A largely helical site on the acyl carrier protein from Nevskia poses a mixed chemical problem: exposed methionines and leucines lie among acidic side chains, with lysines along one edge. A binder must cover the nonpolar surface without stranding the neighboring charges. Here the binder is an antibody Fv with heavy (HC) and light (LC) chains.

Target sequence: MTETVRDTQAQIIESLRKLLKKPATLGPTTNIVKDLQLDSLAVMDFIMSLEDQFEIVIPLDRVAEVETLGDLALVVDELRGRK

Starting binder: VH: QVQLQQSGADLVRPGASVKLSCTASGFDIYDEYMHWVKQRPEQGLEWIGRILAVFGFLKYAPKFQDKATLTADTSSNTAYLQLSSLTSEDTAVYYCGRRLNYLSWGQGTTLTVSS VL: DIVMTQSQKLMSTSVGDRVSITCKASQIIFDSVAWYQQKPGQSPKPLIYLANTRDTGVPDRFTGSGSGTDFTLTINNVQSDDLADYFCLQHTLSDLTFGAGTKLELK

Backbone model:
Amino acid sequence: MTETVRDTQAQIIESLRKLLKKPATLGPTTNIVKDLQLDSLAVMDFIMSLEDQFEIVIPLDRVAEVETLGDLALVVDELRGRK
Amino acid sequence: QVQLQQSGADLVRPGASVKLSCTASGFDIYDEYMHWVKQRPEQGLEWIGRILAVFGFLKYAPKFQDKATLTADTSSNTAYLQLSSLTSEDTAVYYCGRRLNYLSWGQGTTLTVSS
Amino acid sequence: DIVMTQSQKLMSTSVGDRVSITCKASQIIFDSVAWYQQKPGQSPKPLIYLANTRDTGVPDRFTGSGSGTDFTLTINNVQSDDLADYFCLQHTLSDLTFGAGTKLELK
């Protein structure tokens, strides 16, 4: 994991912590759907918040590949590098 | 129980600015995306933009980027749409909405821009 | 910008019929489609989200289908109360865009 990916992951975790209605333990292996019990609309709003935070567009086919916060950080960091 | 109450109809002159309000009850706008939509009979529905107050995130559709300003007052649980440099093209019904595809819509505010 | 095309501007039907209203996206959007009903003088009312999930309180005679680019709202057993405009909305992670609407009228 590169330094930029770790930074991206830390920012993602911090944002998610502020959006959750209930406290949760968050780490790179946290499963977004299963561990956080978020419905599909809540997941999409979370992804939208990352698009706004990092000023990127996250393609839906890339969202479908993501299971964990670590997976998400890799996708977001890649997209940040392209802009 | 969830409701979005919008400000009343407004009549304004060209060149002025107006600030439309949308007050939420049954949820807190602080950590929810609030959206604004414009409706004209000939042009249909147009998304203006969204705001997420907890982070201060704003996103505007390109055609509204120089026309609209979205703000939120979390203490009054109210979202605002400010429209500047008004022209007849801004005559429309304006809706606020909660979340994307599960939108709770306000009742709409009719804005008329006339000499 | 993702364009949502509703090719039918006006559809005439009879009570009890089955009606299908279509919406085509200009690119693949998977299941990121919502459907709204708007009656004269009222704000839009949500019917369907994520292509096929009914909103709370929506009668099961309203069904959504499709994926990718081609989406359909089907109204089974049309009622007189279904006289309205019907809009699709793409709700991908970028901008939101609406179809131009399909007006459903009863004969």

Numbering is sequential along each chain; binder residues are marked HC or LC, and unmarked residues belong to the target. Every structure, and every gain or loss in binding, is computed rather than measured. Each round modifies the parent sequence, the best design so far, which stays in place unless a variant surpasses it.

## Round 1

HC F55Y with LC S94K is likely a setback. HC Tyr55 keeps the phenylalanine's contacts with Ser15, Lys18 and Leu19 and adds a hydrogen bond to the Ser15 backbone. LC Lys94 lies against Val57, whereas the serine only grazed Glu51. These apparent gains do not explain the decline.

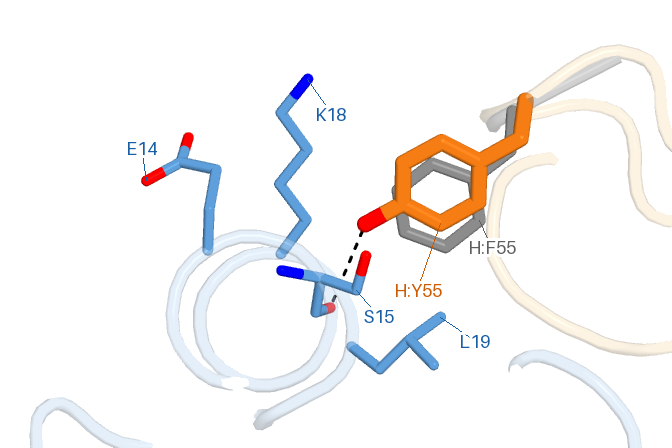
HC F55Y beside Glu14, Ser15, Lys18 and Leu19, with the old side chain gray, the new one orange and target residues blue. In every panel, a dashed line is a polar contact in that particular model; only those that persist from model to model count as bonds in the text.

## Round 2

With HC Y33N, R50Y and N101S plus LC Y49P, the binder is predicted to hold the target far more loosely, and no reliable complex emerges. In the parent, HC Tyr33 rests on Met48 and Ser49, hydrogen bonding to their backbone and to Asp52. HC Arg50 forms a salt bridge with Asp52, and LC Tyr49 covers Leu41. Disturbing these together plausibly dismantles the center of the interface.

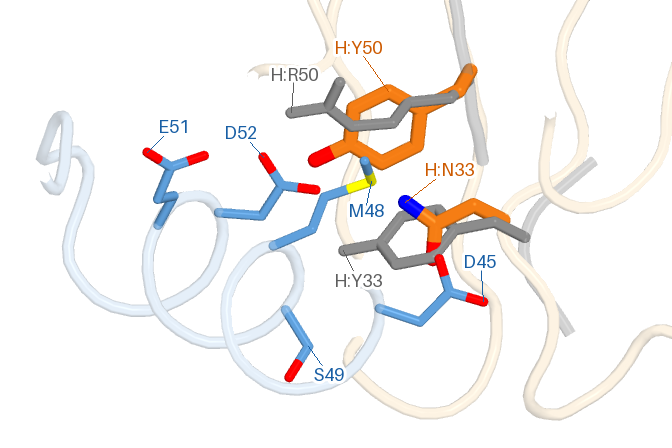
HC Y33N and R50Y, overlaid on the parent pose near Asp45, Met48, Ser49, Glu51 and Asp52.

## Round 3

Were the binder to take on HC Y33E and LC F30Y, the expected result would be a large loss of binding. The variant cannot be placed with confidence. LC position 30, which meets Leu60 and Asp61 in the parent, stays aromatic. The likelier cause is HC Glu33, which removes a ring and would bring negative charge near Asp52.

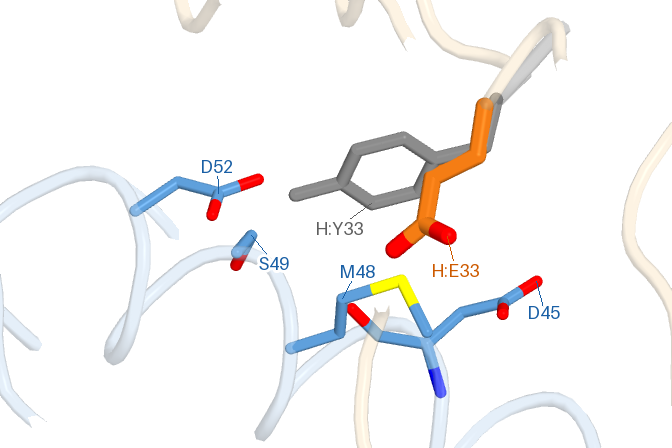
HC Y33E, overlaid on the parent pose near Asp45, Met48, Ser49 and Asp52.

## Round 4

Binding is evaluated for HC D31Y and Y33K with LC F30R, which hurt it severely in the prediction. No dependable pose remains. The substitutions remove the HC Asp31 salt bridge to Lys21 and the rings that meet Met48 and Leu60. Lysine at HC position 33 could complement Asp52 but probably cannot reproduce tyrosine's packing and hydrogen bonding.

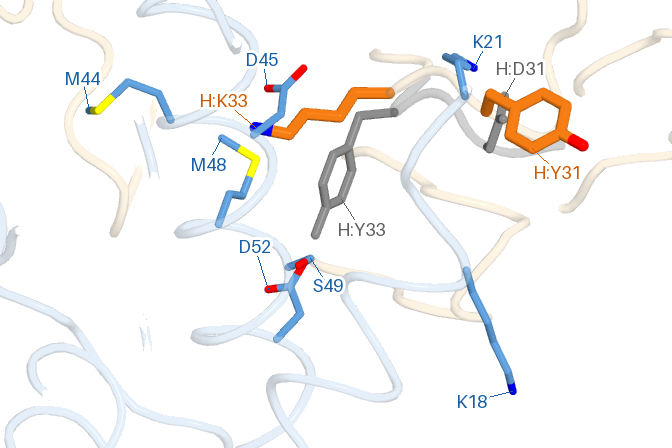
HC Y33K and D31Y, overlaid on the parent pose near Lys21, Met48, Ser49 and Asp52.

## Round 5

HC F57Y, R99Y and L100V with LC Y49V are likely a major setback. The binding mode becomes uncertain. HC Arg99 normally pairs with Asp39 and Asp45 and, like LC Tyr49, touches Leu41. Losing its charge against this acidic patch is a plausible cause, though not an isolated one.

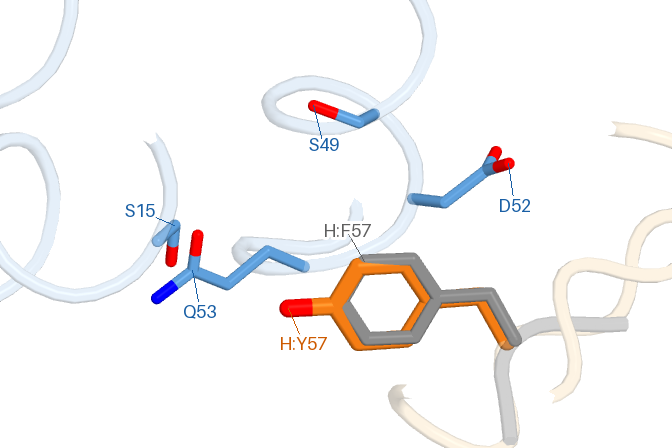
HC F57Y beside Ser15, Ser49, Asp52 and Gln53.

## Round 6

With HC F57L and LC F30E, the binder is predicted to hold the target more tightly. HC Leu57 preserves contact with Ser49, Asp52 and Gln53, suggesting that a ring is unnecessary there. LC Glu30 keeps Leu60 but leaves Asp61, while HC Asn101 replaces HC Arg99 against Leu41. The contacts offer no clear reason for the gain. Both substitutions enter the parent sequence.

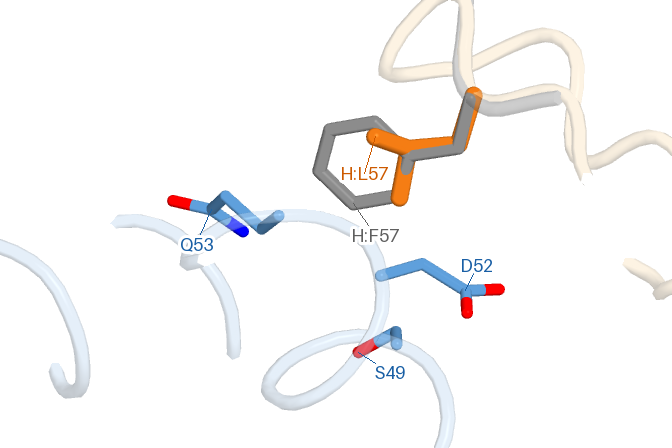
HC F57L beside Ser49, Asp52 and Gln53.

## Round 7

Were the binder to take on HC R99G and LC I29Y, the modelled result would be a steep loss of binding. No trustworthy complex is obtained. Glycine cannot bridge to Asp39 or Asp45 and may make the loop more flexible. LC Ile29 only brushes Leu60, although a bulkier tyrosine could disturb its own loop.

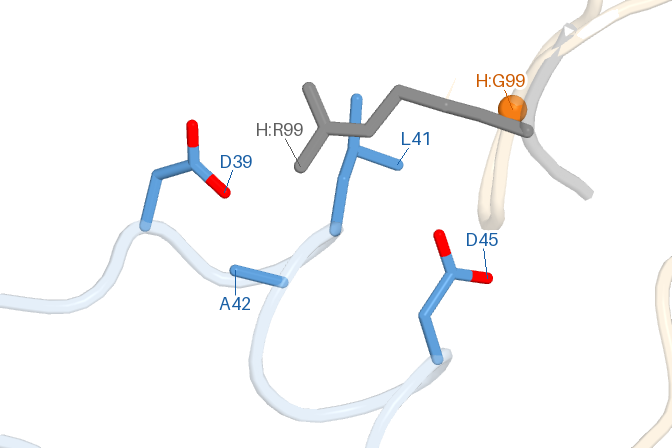
HC R99G, overlaid on the parent pose near Asp39, Leu41, Ala42 and Asp45.

## Round 8

Evaluation of HC Y33K with LC L50Q predicts much weaker binding. Again the pose is unresolved. LC Leu50 has only marginal contact with Ser40 and Met44, so suspicion falls on the loss of HC Tyr33, which in this parent also lies against Asp45.

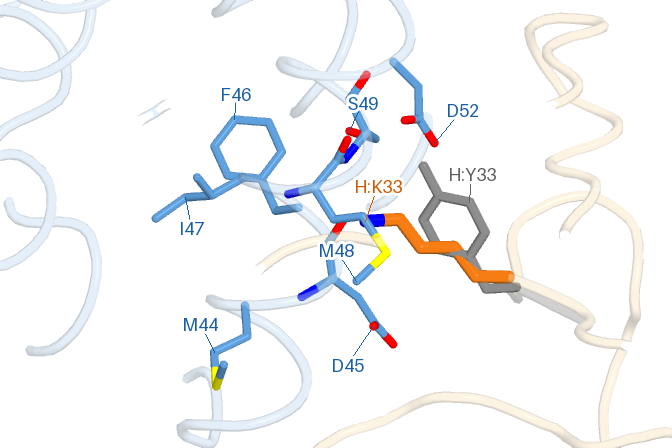
HC Y33K, overlaid on the parent pose near Asp45, Met48, Ser49 and Asp52.

## Round 9

HC D31F, F55D, L100Y and N101F are likely a setback. HC Phe31 trades the Lys21 salt bridge for simple packing. HC Asp55 only skims Ser15, Lys18 and Ser49, losing Leu19, and HC Phe101 gives up Leu41. HC Tyr100 retains Met48. Thinner coverage at the edges may account for the decline.

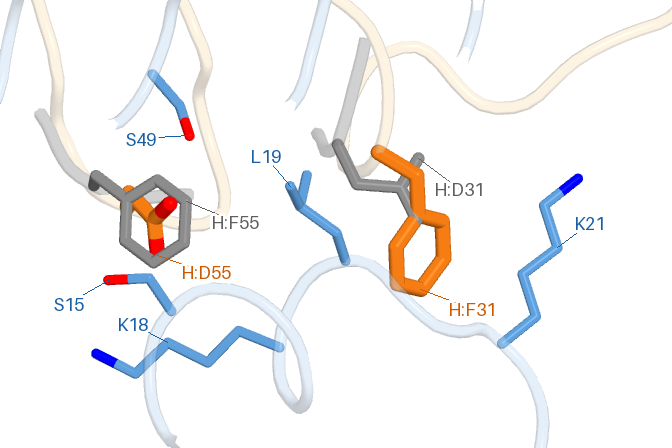
HC F55D and D31F beside Ser15, Lys18, Leu19, Lys21 and Ser49.

## Round 10

With HC N101M plus LC T53N and L93P, the binder is expected to hold the target more loosely. HC Met101 loses Leu41, and LC Pro93 meets Met48 and Glu51 where leucine covered Met44 and Ile47. LC position 53 stays out of contact. HC Arg99 also loses Asp39, so the cost may be spread across several sites.

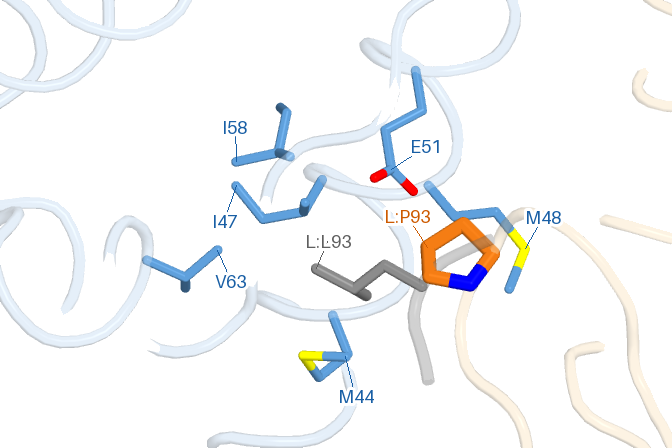
LC L93P beside Met44, Ile47, Met48 and Glu51.

## Round 11

Were the binder to take on HC R50K, F55N and R99K with LC S32G, the computed result would be a large loss of binding. The model finds no convincing pose. Both lysines conserve charge, but pairing with Asp52, Asp39 and Asp45 may require arginine's reach and broad guanidinium group. The other substitutions could also contribute.

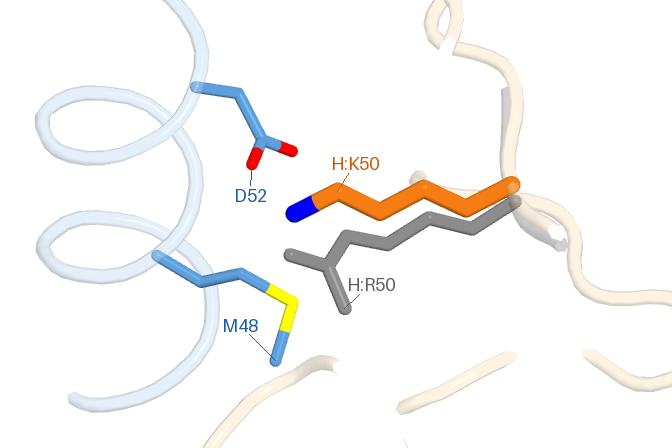
HC R50K, overlaid on the parent pose near Met48 and Asp52.

## Round 12

Binding is evaluated for HC L52S with LC S32N, which hurt it greatly in the prediction. HC Ser52 loses leucine's faint contact with Ser49, and LC Asn32, like the serine, only grazes Leu60. Elsewhere, HC Tyr33 loses its hydrogen bond to the Ser49 backbone and HC Asn101 leaves Leu41. The substituted positions may therefore matter by supporting other contacts.

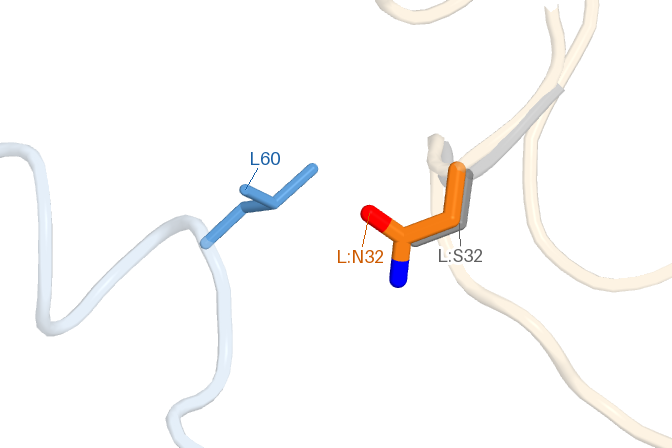
LC S32N near Leu60, with the parent binder overlaid on the variant's pose.

## Round 13

HC Y33S, L52M and K59I are likely a major setback. The complex cannot be modelled reliably. HC Leu52 and HC Lys59 make only glancing contact with Ser49 and Asp52, respectively. Serine at HC position 33 keeps a hydroxyl but is probably too short to replace tyrosine against the helix.

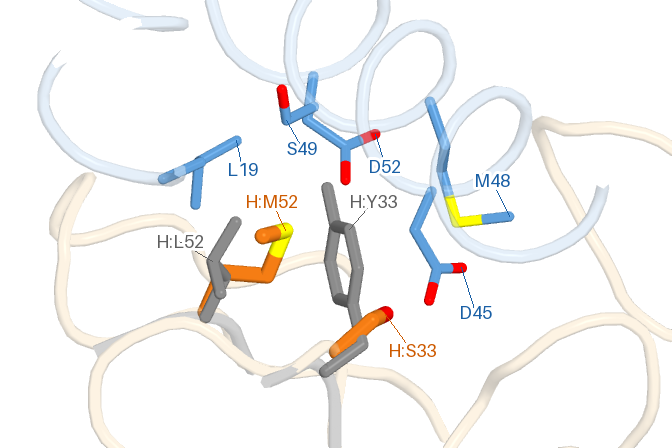
HC Y33S and L52M, overlaid on the parent pose near Leu19, Met48, Ser49 and Asp52.

## Round 14

With HC F55Q and L100Y plus LC L96A, the binder is predicted to hold the target more tightly. HC Tyr100 covers Met44 as well as Met48 and makes a backbone hydrogen bond to Asp45. HC Gln55 retains only Ser15, but HC Leu52 takes over Leu19. LC position 96 has no persistent contact before or after. Better methionine coverage may help, although HC L100Y is also part of the decline in round 9. All three substitutions carry forward.

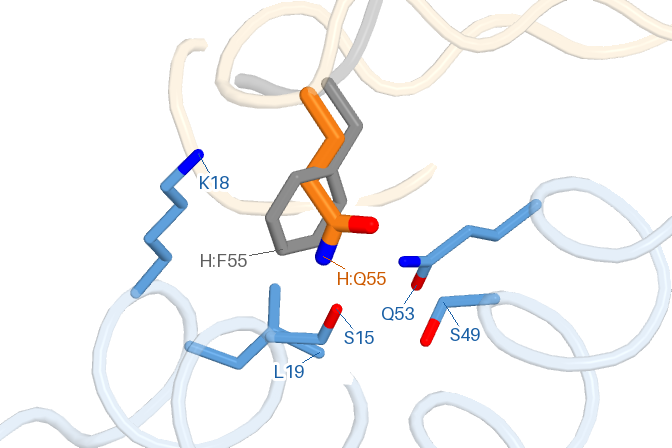
HC F55Q beside Ser15, Lys18, Leu19, Ser49 and Gln53.

## Round 15

Were the binder to take on HC D31T and Y102F with LC S32R and S94R, the expected result would be improved binding. LC Arg32 forms a salt bridge with Glu51, hydrogen bonds to the Ile58 backbone and rests on Leu60, which serine only brushed. LC Arg94 keeps a backbone hydrogen bond with Glu51, pairs with Asp52 and lies along Glu51, Glu55 and Val57. This charge complementarity plausibly outweighs the Lys21 salt bridge lost with HC Thr31 and the departure of LC Leu93 from Met44 and Ile47. HC position 102 remains out of contact. All four substitutions are kept.

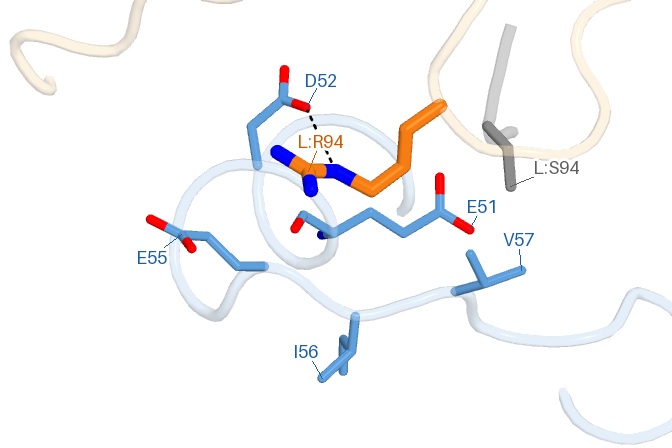
LC S94R beside Glu51, Asp52, Glu55, Ile56 and Val57.

## What the target favors

The round 15 design is the best overall, with a confidently modelled interface and predicted binding far better than at the start.

Final binder: VH: QVQLQQSGADLVRPGASVKLSCTASGFDIYTEYMHWVKQRPEQGLEWIGRILAVQGLLKYAPKFQDKATLTADTSSNTAYLQLSSLTSEDTAVYYCGRRYNFLSWGQGTTLTVSS VL: DIVMTQSQKLMSTSVGDRVSITCKASQIIEDRVAWYQQKPGQSPKPLIYLANTRDTGVPDRFTGSGSGTDFTLTINNVQSDDLADYFCLQHTLRDATFGAGTKLELK

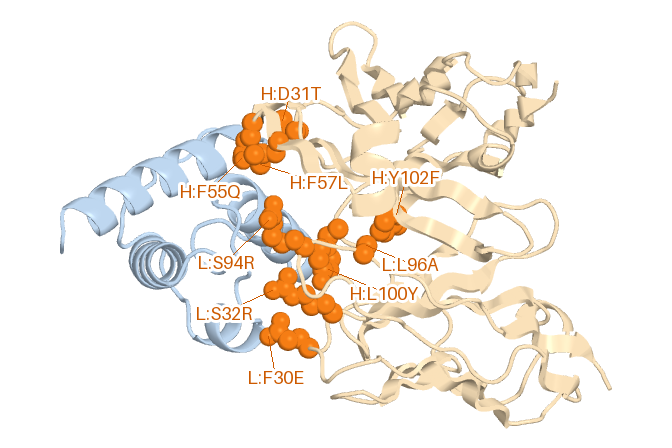
The final complex, with the target pale blue, the binder pale orange and side chains that differ from the start shown as orange spheres.

The predictions favor an aromatic center: HC Tyr33 against Met48, Ser49 and Asp52, and HC Tyr100 over Met44 and Met48. They favor arginines facing the surrounding acids, with HC Arg99 at Asp45, HC Arg50 and LC Arg94 at Asp52, and LC Arg32 at Glu51. At the edges, HC Glu32 pairs with Lys21, HC Leu52 covers Leu19, and HC Asn101 and LC Tyr49 meet Leu41. Smaller or polar side chains can replace the phenylalanines at HC positions 55 and 57 and LC position 30.

The predictions disfavor replacing HC Tyr33, Arg50, Arg99, Leu52 or Asn101, and positive charge alone does not appear sufficient, since every variant introducing lysine fares worse. Because substitutions always occur in groups, these preferences for individual positions remain inferences.